# Nanobody mutations at the surface of a type III secretion chaperone

The target is an archaeal type III secretion system chaperone, or possibly one domain of it. The site spans an aspartate-rich loop, a nearby helix, and strands carrying hydrophobic side chains with lysines alongside. All structures and binding changes here come from computational modelling, not from measurement.

Target sequence: MLTLSIVDHIASLLDSVDIKYTREDNVLMMRWKTDHFEDLKIKIVTNKDESWAYIVAPFTNFYEVEETKRMKLAYDMLKESWKANGVKFAIDDDDDIIVIAETNDTDLTGEEVRTLVGHVVHACDTLWEIYPA

Starting nanobody: QVQLVESGGGSVQPGESLRLSCQASGRSVSELIMAWYRQAPGKQRELVARIYKGGGTRYGDSAWGRFTISRDNTRNTVYLQMTSLNVEDTAVYYCNGRLKNEAYPGDAVDYWGRGTQVTVSS

Predicted starting complex, target first:
């Protein structure tokens, strides 16, 4: 009679494709080594009613970027979002720069979750490349 | 549970300076996005200044160049230094602390002080 939450379901999918994660409450955390990151942190979270899952890599706050470089960064993020598959660059309600993929498909497979995570990982390396030096 | 207490409001003449303080309890101000908002009679509440956890700052249009937000982690206090005050700055000033909900993106908890009155008149 127990109904799995979307987070419980996604956790089982990560297990099914041997992706390592940790969990605290309704947050799943993964760590990745990429071309540009030694320890890229990616989390999976939901909205309140669990109708959506989000694969998110949070970065620094937009207002911690040097003021004269903010417009170019924002512009480049928009252009890269156009090119990216299944992932976007955004500034959230707290003005944090994020890379995010989203899904409302509660029947997705482990391979589909792996694909979404892959989109986020790749976009994070793109963000590193456009981030002001 | 976070509590925010503003102080430093009062009456001043145009051109004078005033410093508001917001003392927090329950959490460190370093764990929160701290901000000052104001509301003048007949107007909507508007952002005056915000300070992010990493020290970045954002100012509302009316405050730019004249007001400075700062944070003192030792005293667990956020300040708003206001200079070159004019009658249009008359408002109730509110301290805000925002705690991000790590489990539900876009869902944060806002804590509000009761406000402190600033009146600028000749």
């Amino acid at each position: 009679m127990l109904t799995l939450s979307i987070v419980d379901h996604i956790a089982s999918l990560l297990d099914s494709v041997d992706i390592k994660y940790t969990r605290e409450d309704n947050v799943l955390m993964m760590r990745w080594k990429t071309d540009h990151f030694e320890d890229l942190k990616i989390k999976i979270v939901t909205n309140k009613d669990e109708s959506w899952a989000y694969i998110v890599a949070p970065f620094t706050n937009f207002y911690e970027v040097e003021e004269t470089k903010r417009m170019k960064l924002a512009y480049d993020m928009l252009k890269e979002s156009w090119k990216a598959n299944g992932v976007k660059f955004a500034i959230d309600d707290d003005d944090d720069i994020i890379v995010i993929a989203e899904t409302n498909d509660t029947d997705l497979t482990g391979e589909e979750v792996r694909t979404l995570v892959g989109h986020v990982v790749h976009a994070c390396d793109t963000l590193w490349e456009i981030y002001p030096a | 549970q976070v509590q925010l207490v503003e102080s430093g409001g009062g009456s001043v003449q145009p051109g004078e300076s005033l410093r508001l303080s917001c003392q927090a309890s329950g959490r460190s101000v370093s764990e929160l996005i701290m901000a000052w908002y104001r509301q003048a009679p007949g107007k909507q509440r508007e952002l005056v200044a915000r300070i992010y956890k990493g020290g970045g700052t954002r100012y509302g249009d009316s405050a730019w160049g004249r007001f400075t937000i700062s944070r003192d982690n030792t005293r667990n206090t956020v300040y708003l230094q206001m200079t070159s005050l004019n009658v249009e700055d008359t408002a109730v000033y509110y301290c805000n602390g925002r705690l991000k909900n790590e489990a539900y993106p876009g869902d944060a908890v806002d804590y509000w002080g009761r406000g402190t009155q600033v009146t600028v008149s000749s």

Residues are numbered sequentially along each chain, not by an antibody scheme. All mutations lie in the binder's recognition loops, CDR1 to CDR3.

## The acidic loop and the strands

The first variant is Gly54Arg + Arg98Pro. The binder's Gly54 backbone hydrogen-bonds to target Glu64, and its Arg98 forms a salt bridge with target Asp94. The variant is predicted to be a far worse binder than the starting design, which is retained. It cannot be placed reliably on the target. Proline removes a positive charge, and both mutations restrict the backbone, so either could be responsible.

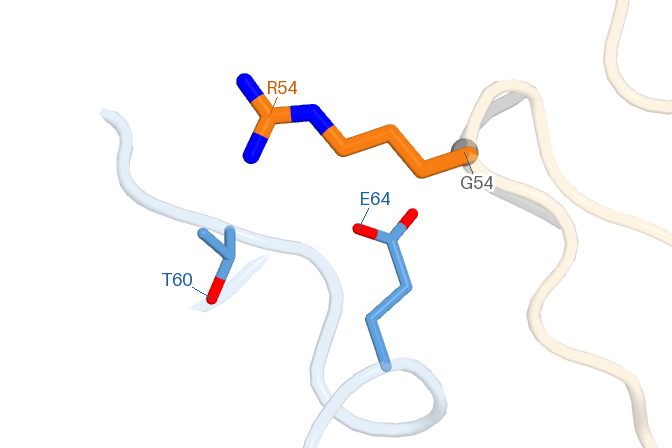
Gly54Arg, overlaid on the earlier pose near target Thr60 and Glu64, with the old residue gray, the new one orange and the target blue. These views use one predicted model apiece and draw its polar contacts as dashes; only those that persist from model to model count as bonds in the text.

In Ile33Val + Pro105Ala, the outgoing isoleucine rests against target Asp94 and the proline against target Val45. Introduced into this binder, the pair is a large predicted improvement and is carried forward. Val33 makes no lasting contact, but Ala105 touches target Tyr54 and forms a backbone-to-backbone hydrogen bond with target Thr46. Nearby, the binder's Ala103 backbone replaces Tyr104 as hydrogen-bond partner of target Asn26. Unlike proline, alanine has a backbone NH to donate, which plausibly explains the gain, although Val33 may contribute.

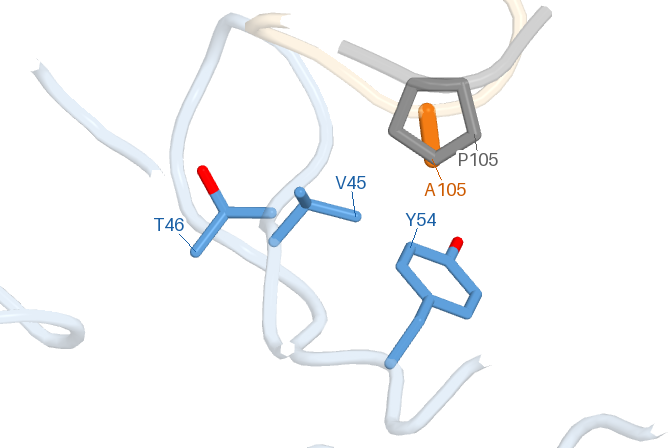
Pro105Ala with target Val45, Thr46 and Tyr54.

Arg58Lys + Tyr104Ser replaces an arginine that touches target Tyr63 and pairs with Asp95, and a tyrosine lying against target Asn26 and Lys48. The modelled hold is far looser than that of the best design so far. Lys58 keeps the arginine's contacts, whereas Ser104 only grazes target Val27, and the backbone hydrogen bonds to target Asn26 and Thr46 disappear. This suggests that the aromatic ring helps seat CDR3.

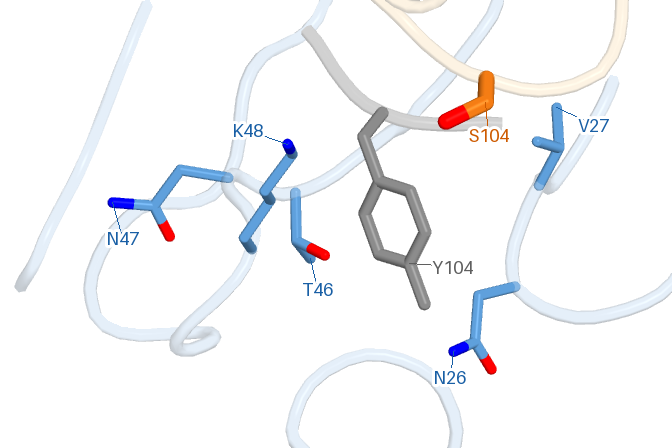
Tyr104Ser with target Asn26, Val27, Thr46, Asn47 and Lys48.

## Around the target's aspartates

Gly55Arg + Arg98Tyr alters a glycine that skims target Glu64 and the arginine paired with target Asp94. The variant is predicted to bind far worse than the best design so far, and no dependable complex emerges. Tyrosine is large but uncharged, so the missing salt bridge is one likely cause.

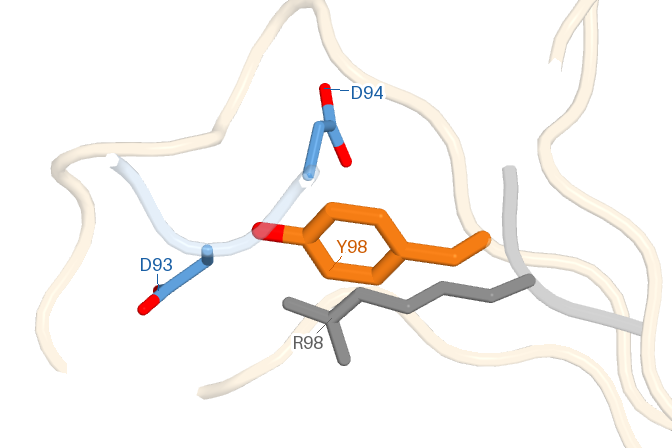
Arg98Tyr with target Asp93 and Asp94.

Gly55Arg + Arg98Ala changes the same neighbours of target Glu64 and Asp94, with a small side chain at 98. This is a large computed setback, again with uncertain placement. Tyrosine's bulk alone therefore seems not to explain the previous result, but the lost charge cannot be separated from the shared Gly55Arg.

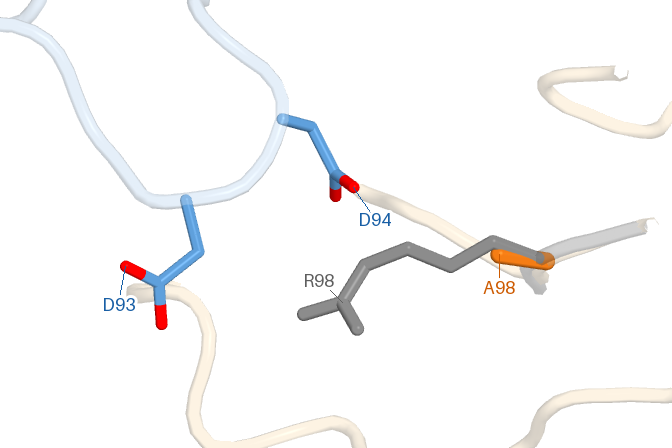
Arg98Ala, overlaid on the earlier pose, with target Asp93 and Asp94.

In Val33Arg + Lys100Arg, the valine has no regular partner, while the lysine forms salt bridges with target Asp92, Asp94 and Asp96. The predicted hold is far looser than for the best design so far, and the new contacts are unresolved. Extra positive charge is apparently not enough: either arginine may fit poorly beside the acidic loop.

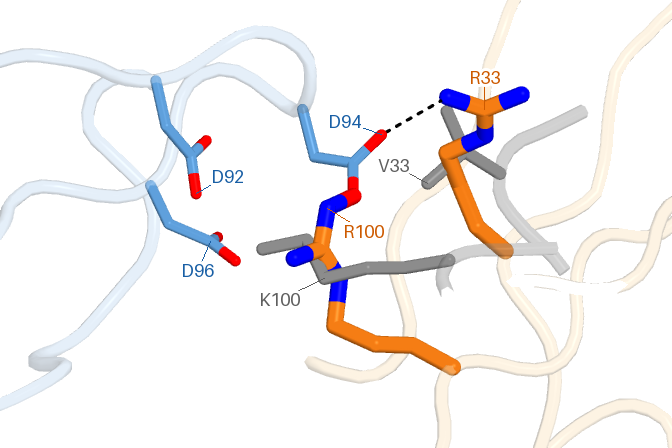
Val33Arg + Lys100Arg with target Asp92, Asp94 and Asp96.

Arg50Gln + Ala105Gly replaces a salt-bridge partner of target Asp95 and the alanine that meets target Thr46 and Tyr54. The variant is modelled as a far worse binder than the best design so far, without a trustworthy binding position. Glutamine lacks the charge, while glycine gives up a methyl group and adds flexibility, and both changes could be costly.

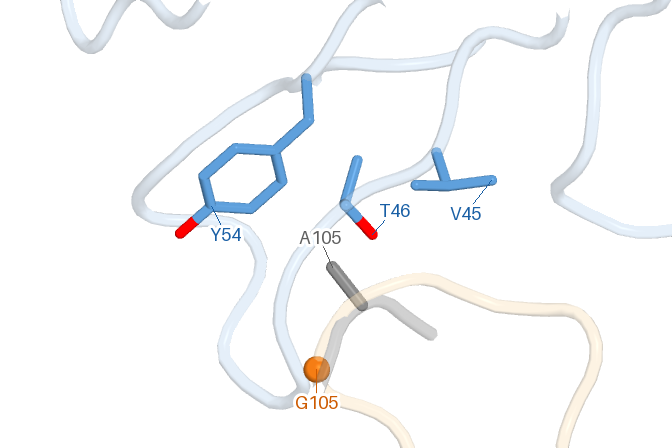
Ala105Gly with target Val45, Thr46 and Tyr54.

Gly55Val + Arg98Pro returns to the glycine near target Glu64 and the arginine bridging to target Asp94. The pair is a large predicted setback from the best design so far, and its placement is unclear. Loss of Arg98 is the recurring feature, though valine may also strain the glycine-rich stretch of CDR2.

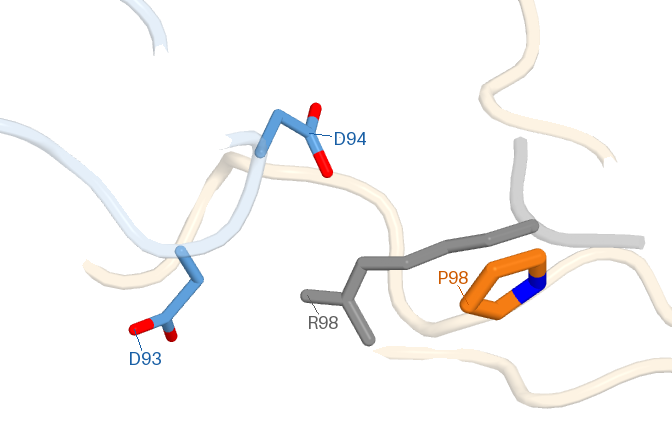
Arg98Pro with target Asp93 and Asp94.

Tyr52Lys + Arg98Glu changes that same arginine and a tyrosine that lies against target Asn61, Tyr63 and Asp95, hydrogen-bonding to the last. The computed hold is far looser than for the best design so far. No reliable arrangement is found, but glutamate would probably repel target Asp94, and lysine cannot supply the ring's flat surface.

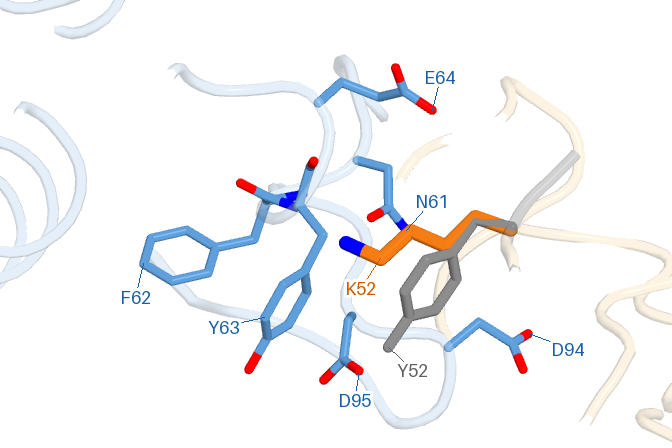
Tyr52Lys, overlaid on the earlier pose, with target residues including Asn61, Tyr63 and Asp95.

## CDR2 at the helix and CDR3 at the strands

In Gly56Arg + Ala105Thr, the glycine lightly brushes target Tyr63 and Glu64, and the alanine engages target Thr46 and Tyr54. The variant is predicted to be a far worse binder than the best design so far. With its position uncertain, contacts cannot explain why. Arginine may crowd CDR2, or threonine's hydroxyl may suit the largely nonpolar strand surface poorly.

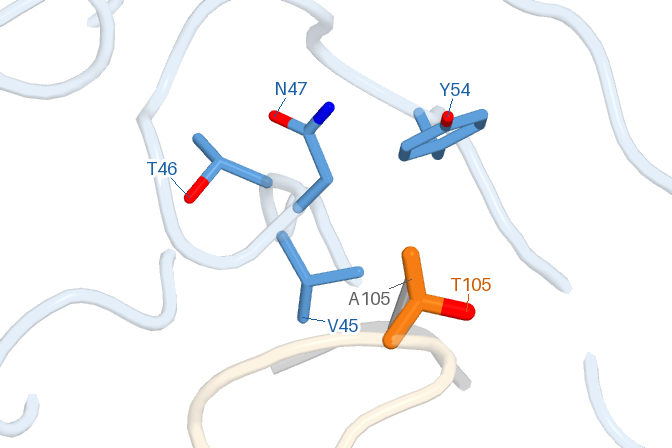
Ala105Thr with target Val45, Thr46, Asn47 and Tyr54.

Thr57Val + Asp107Asn changes a threonine at the fringe of target Tyr63 and an aspartate salt-bridged to target Lys48. Introduced into the best design so far, the pair is a setback for predicted binding. Val57 remains marginal, Asn107 has no persistent contact, and binder Ala103 and Tyr104 lose touch with target Asn26. Since asparagine nearly matches aspartate in shape, the lost charge is the likelier cause.

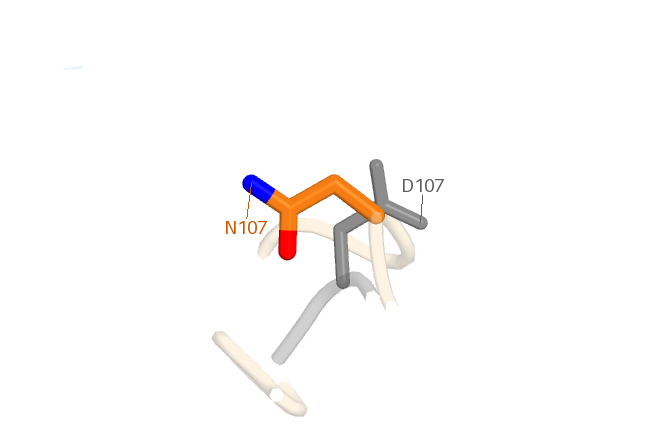
Asp107Asn, with the old binder overlaid on the new pose and no target residue close enough to draw.

Arg58Lys + Ala105Pro replaces the arginine at target Tyr63 and Asp95 and the alanine at target Thr46 and Tyr54. The modelled hold is far looser than for the best design so far. Lys58 preserves the arginine's contacts. Pro105 touches target Val45 and Tyr54, but the hydrogen bond to Thr46 and the contacts with Asn26 vanish, consistent with a need for the backbone NH.

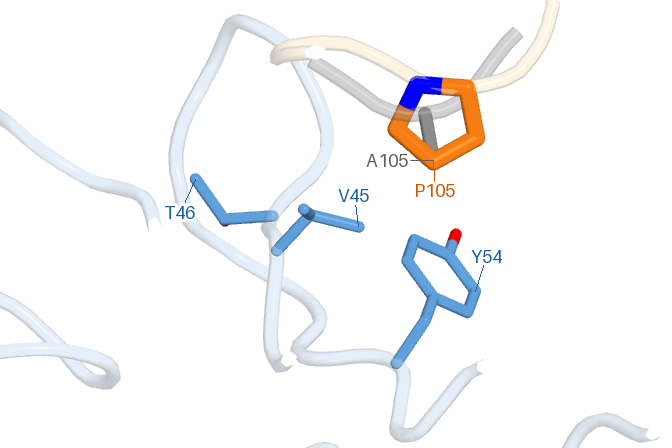
Ala105Pro with target Val45, Thr46 and Tyr54.

Arg58Lys + Ala105Ile starts from the same residues and contacts. The variant is predicted to be a better binder than the best design so far, and both mutations are carried forward. Lys58 again stands in for arginine. Ile105 keeps the backbone hydrogen bond and nestles against target Val45, Thr46, Asn47, Tyr54 and Ile100. Only position 105 differs from the preceding variant, which isolates isoleucine's advantage over proline. The gain over alanine probably reflects fuller hydrophobic packing, though Lys58 may share in it.

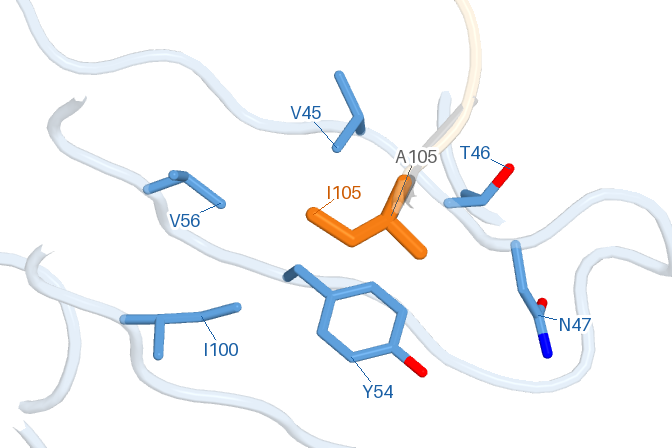
Ala105Ile with target Val45, Thr46, Asn47, Tyr54, Val56 and Ile100.

## Charged residues of CDR3 and the CDR2 turn

Arg98Ser + Lys100Ser replaces the arginine paired with target Asp94 and the lysine paired with target Asp92, Asp94 and Asp96. In the updated binder, this is a large predicted setback, with no convincing placement. Short, neutral serines presumably can neither reach nor balance the clustered negative charges.

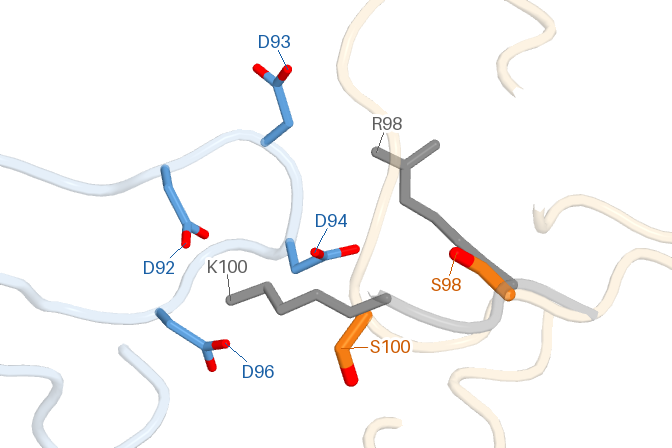
Arg98Ser + Lys100Ser, overlaid on the earlier pose, with target Asp92, Asp93, Asp94 and Asp96.

Gly56Glu + Arg98Tyr changes a glycine whose backbone now hydrogen-bonds to target Glu64, along with the arginine at target Asp94. The computed hold is far looser than for the best design so far. Glu56 leans on target Tyr63, and Tyr98 scarcely reaches target Asp93 and Asp94. Binder Lys53 gains a salt bridge to Asp94, but Lys58 loses its bridge to target Asp95, and binder positions 55 and 56 no longer bond to Glu64. Making the binder more negative likely disfavors this acidic surface.

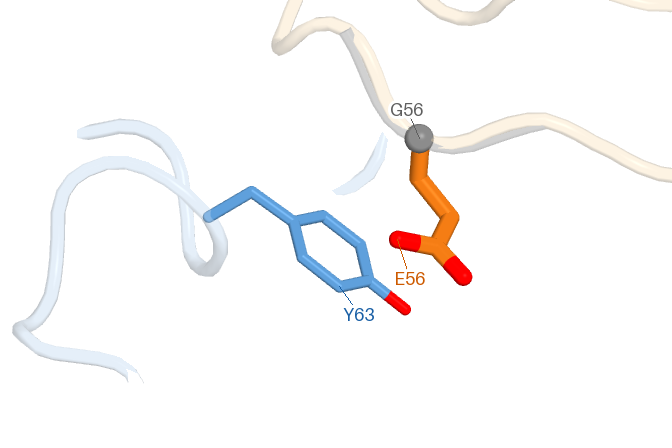
Gly56Glu, with the old binder overlaid on the new pose, beside target Tyr63.

Arg98Pro + Glu102Asp alters the salt-bridge partners of target Asp94 and Lys43, respectively. The variant is predicted to bind far worse than the best design so far. Pro98 hardly meets Asp94, and Asp102 makes a backbone hydrogen bond to Lys43 in place of the salt bridge. Binder Val33 and Leu99 gain contacts with target Asp94, but binder Lys100 loses its bridge there, and Gly55 and Gly56 lose their bonds to target Glu64. The new contacts seem a poor substitute for charge pairing.

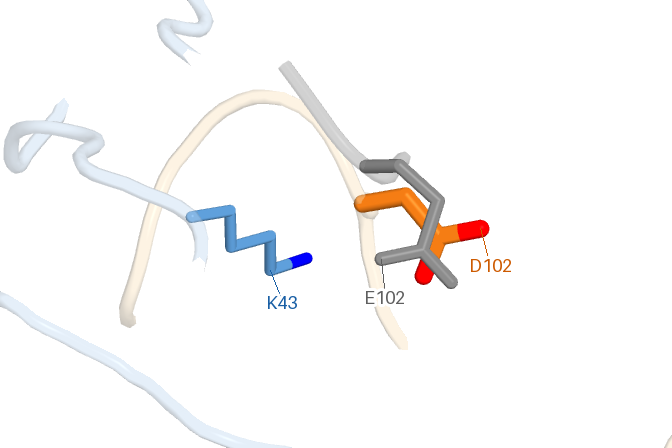
Glu102Asp with target Lys43.

## The whole interface

The best design overall is Ile33Val + Arg58Lys + Pro105Ile. It is predicted to bind far better than the starting nanobody, with moderate confidence in the modelled interface.

Final sequence: QVQLVESGGGSVQPGESLRLSCQASGRSVSELVMAWYRQAPGKQRELVARIYKGGGTKYGDSAWGRFTISRDNTRNTVYLQMTSLNVEDTAVYYCNGRLKNEAYIGDAVDYWGRGTQVTVSS

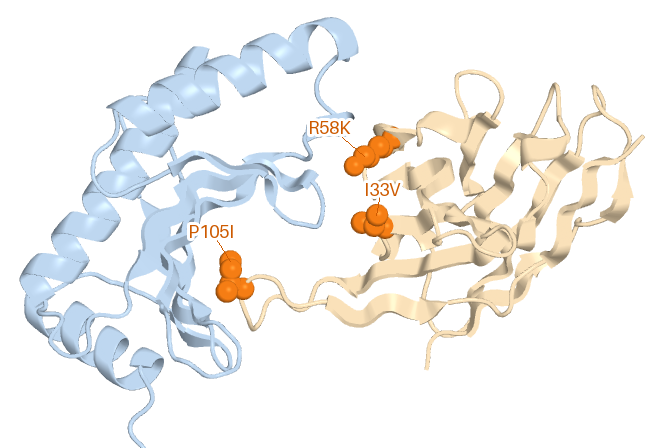
The final complex, with the target pale blue, the binder pale orange and the side chains that differ from the start as orange spheres.

The predictions favor positive side chains facing the target's acidic loop: binder Arg98 at Asp94, Lys100 among Asp92, Asp94 and Asp96, and Arg50 with lysine or arginine at 58 beside Asp95. Every variant lacking Arg98 fares far worse, although each carries a second mutation. Near the target helix, they favor keeping the binder's aromatic Tyr52 and its glycines at 54 to 56, whose backbone bonds to target Glu64.

On the strands, the predictions favor a hydrophobic residue with a free backbone NH at binder position 105, with isoleucine in the best design. It is supported by the binder's aromatic Tyr104 and by acidic Glu102 and Asp107, which face target Lys43 and Lys48. They argue against proline at 105, neutralizing or reversing the paired charges, stripping away the aromatic rings, and adding arginines merely because the target is acidic.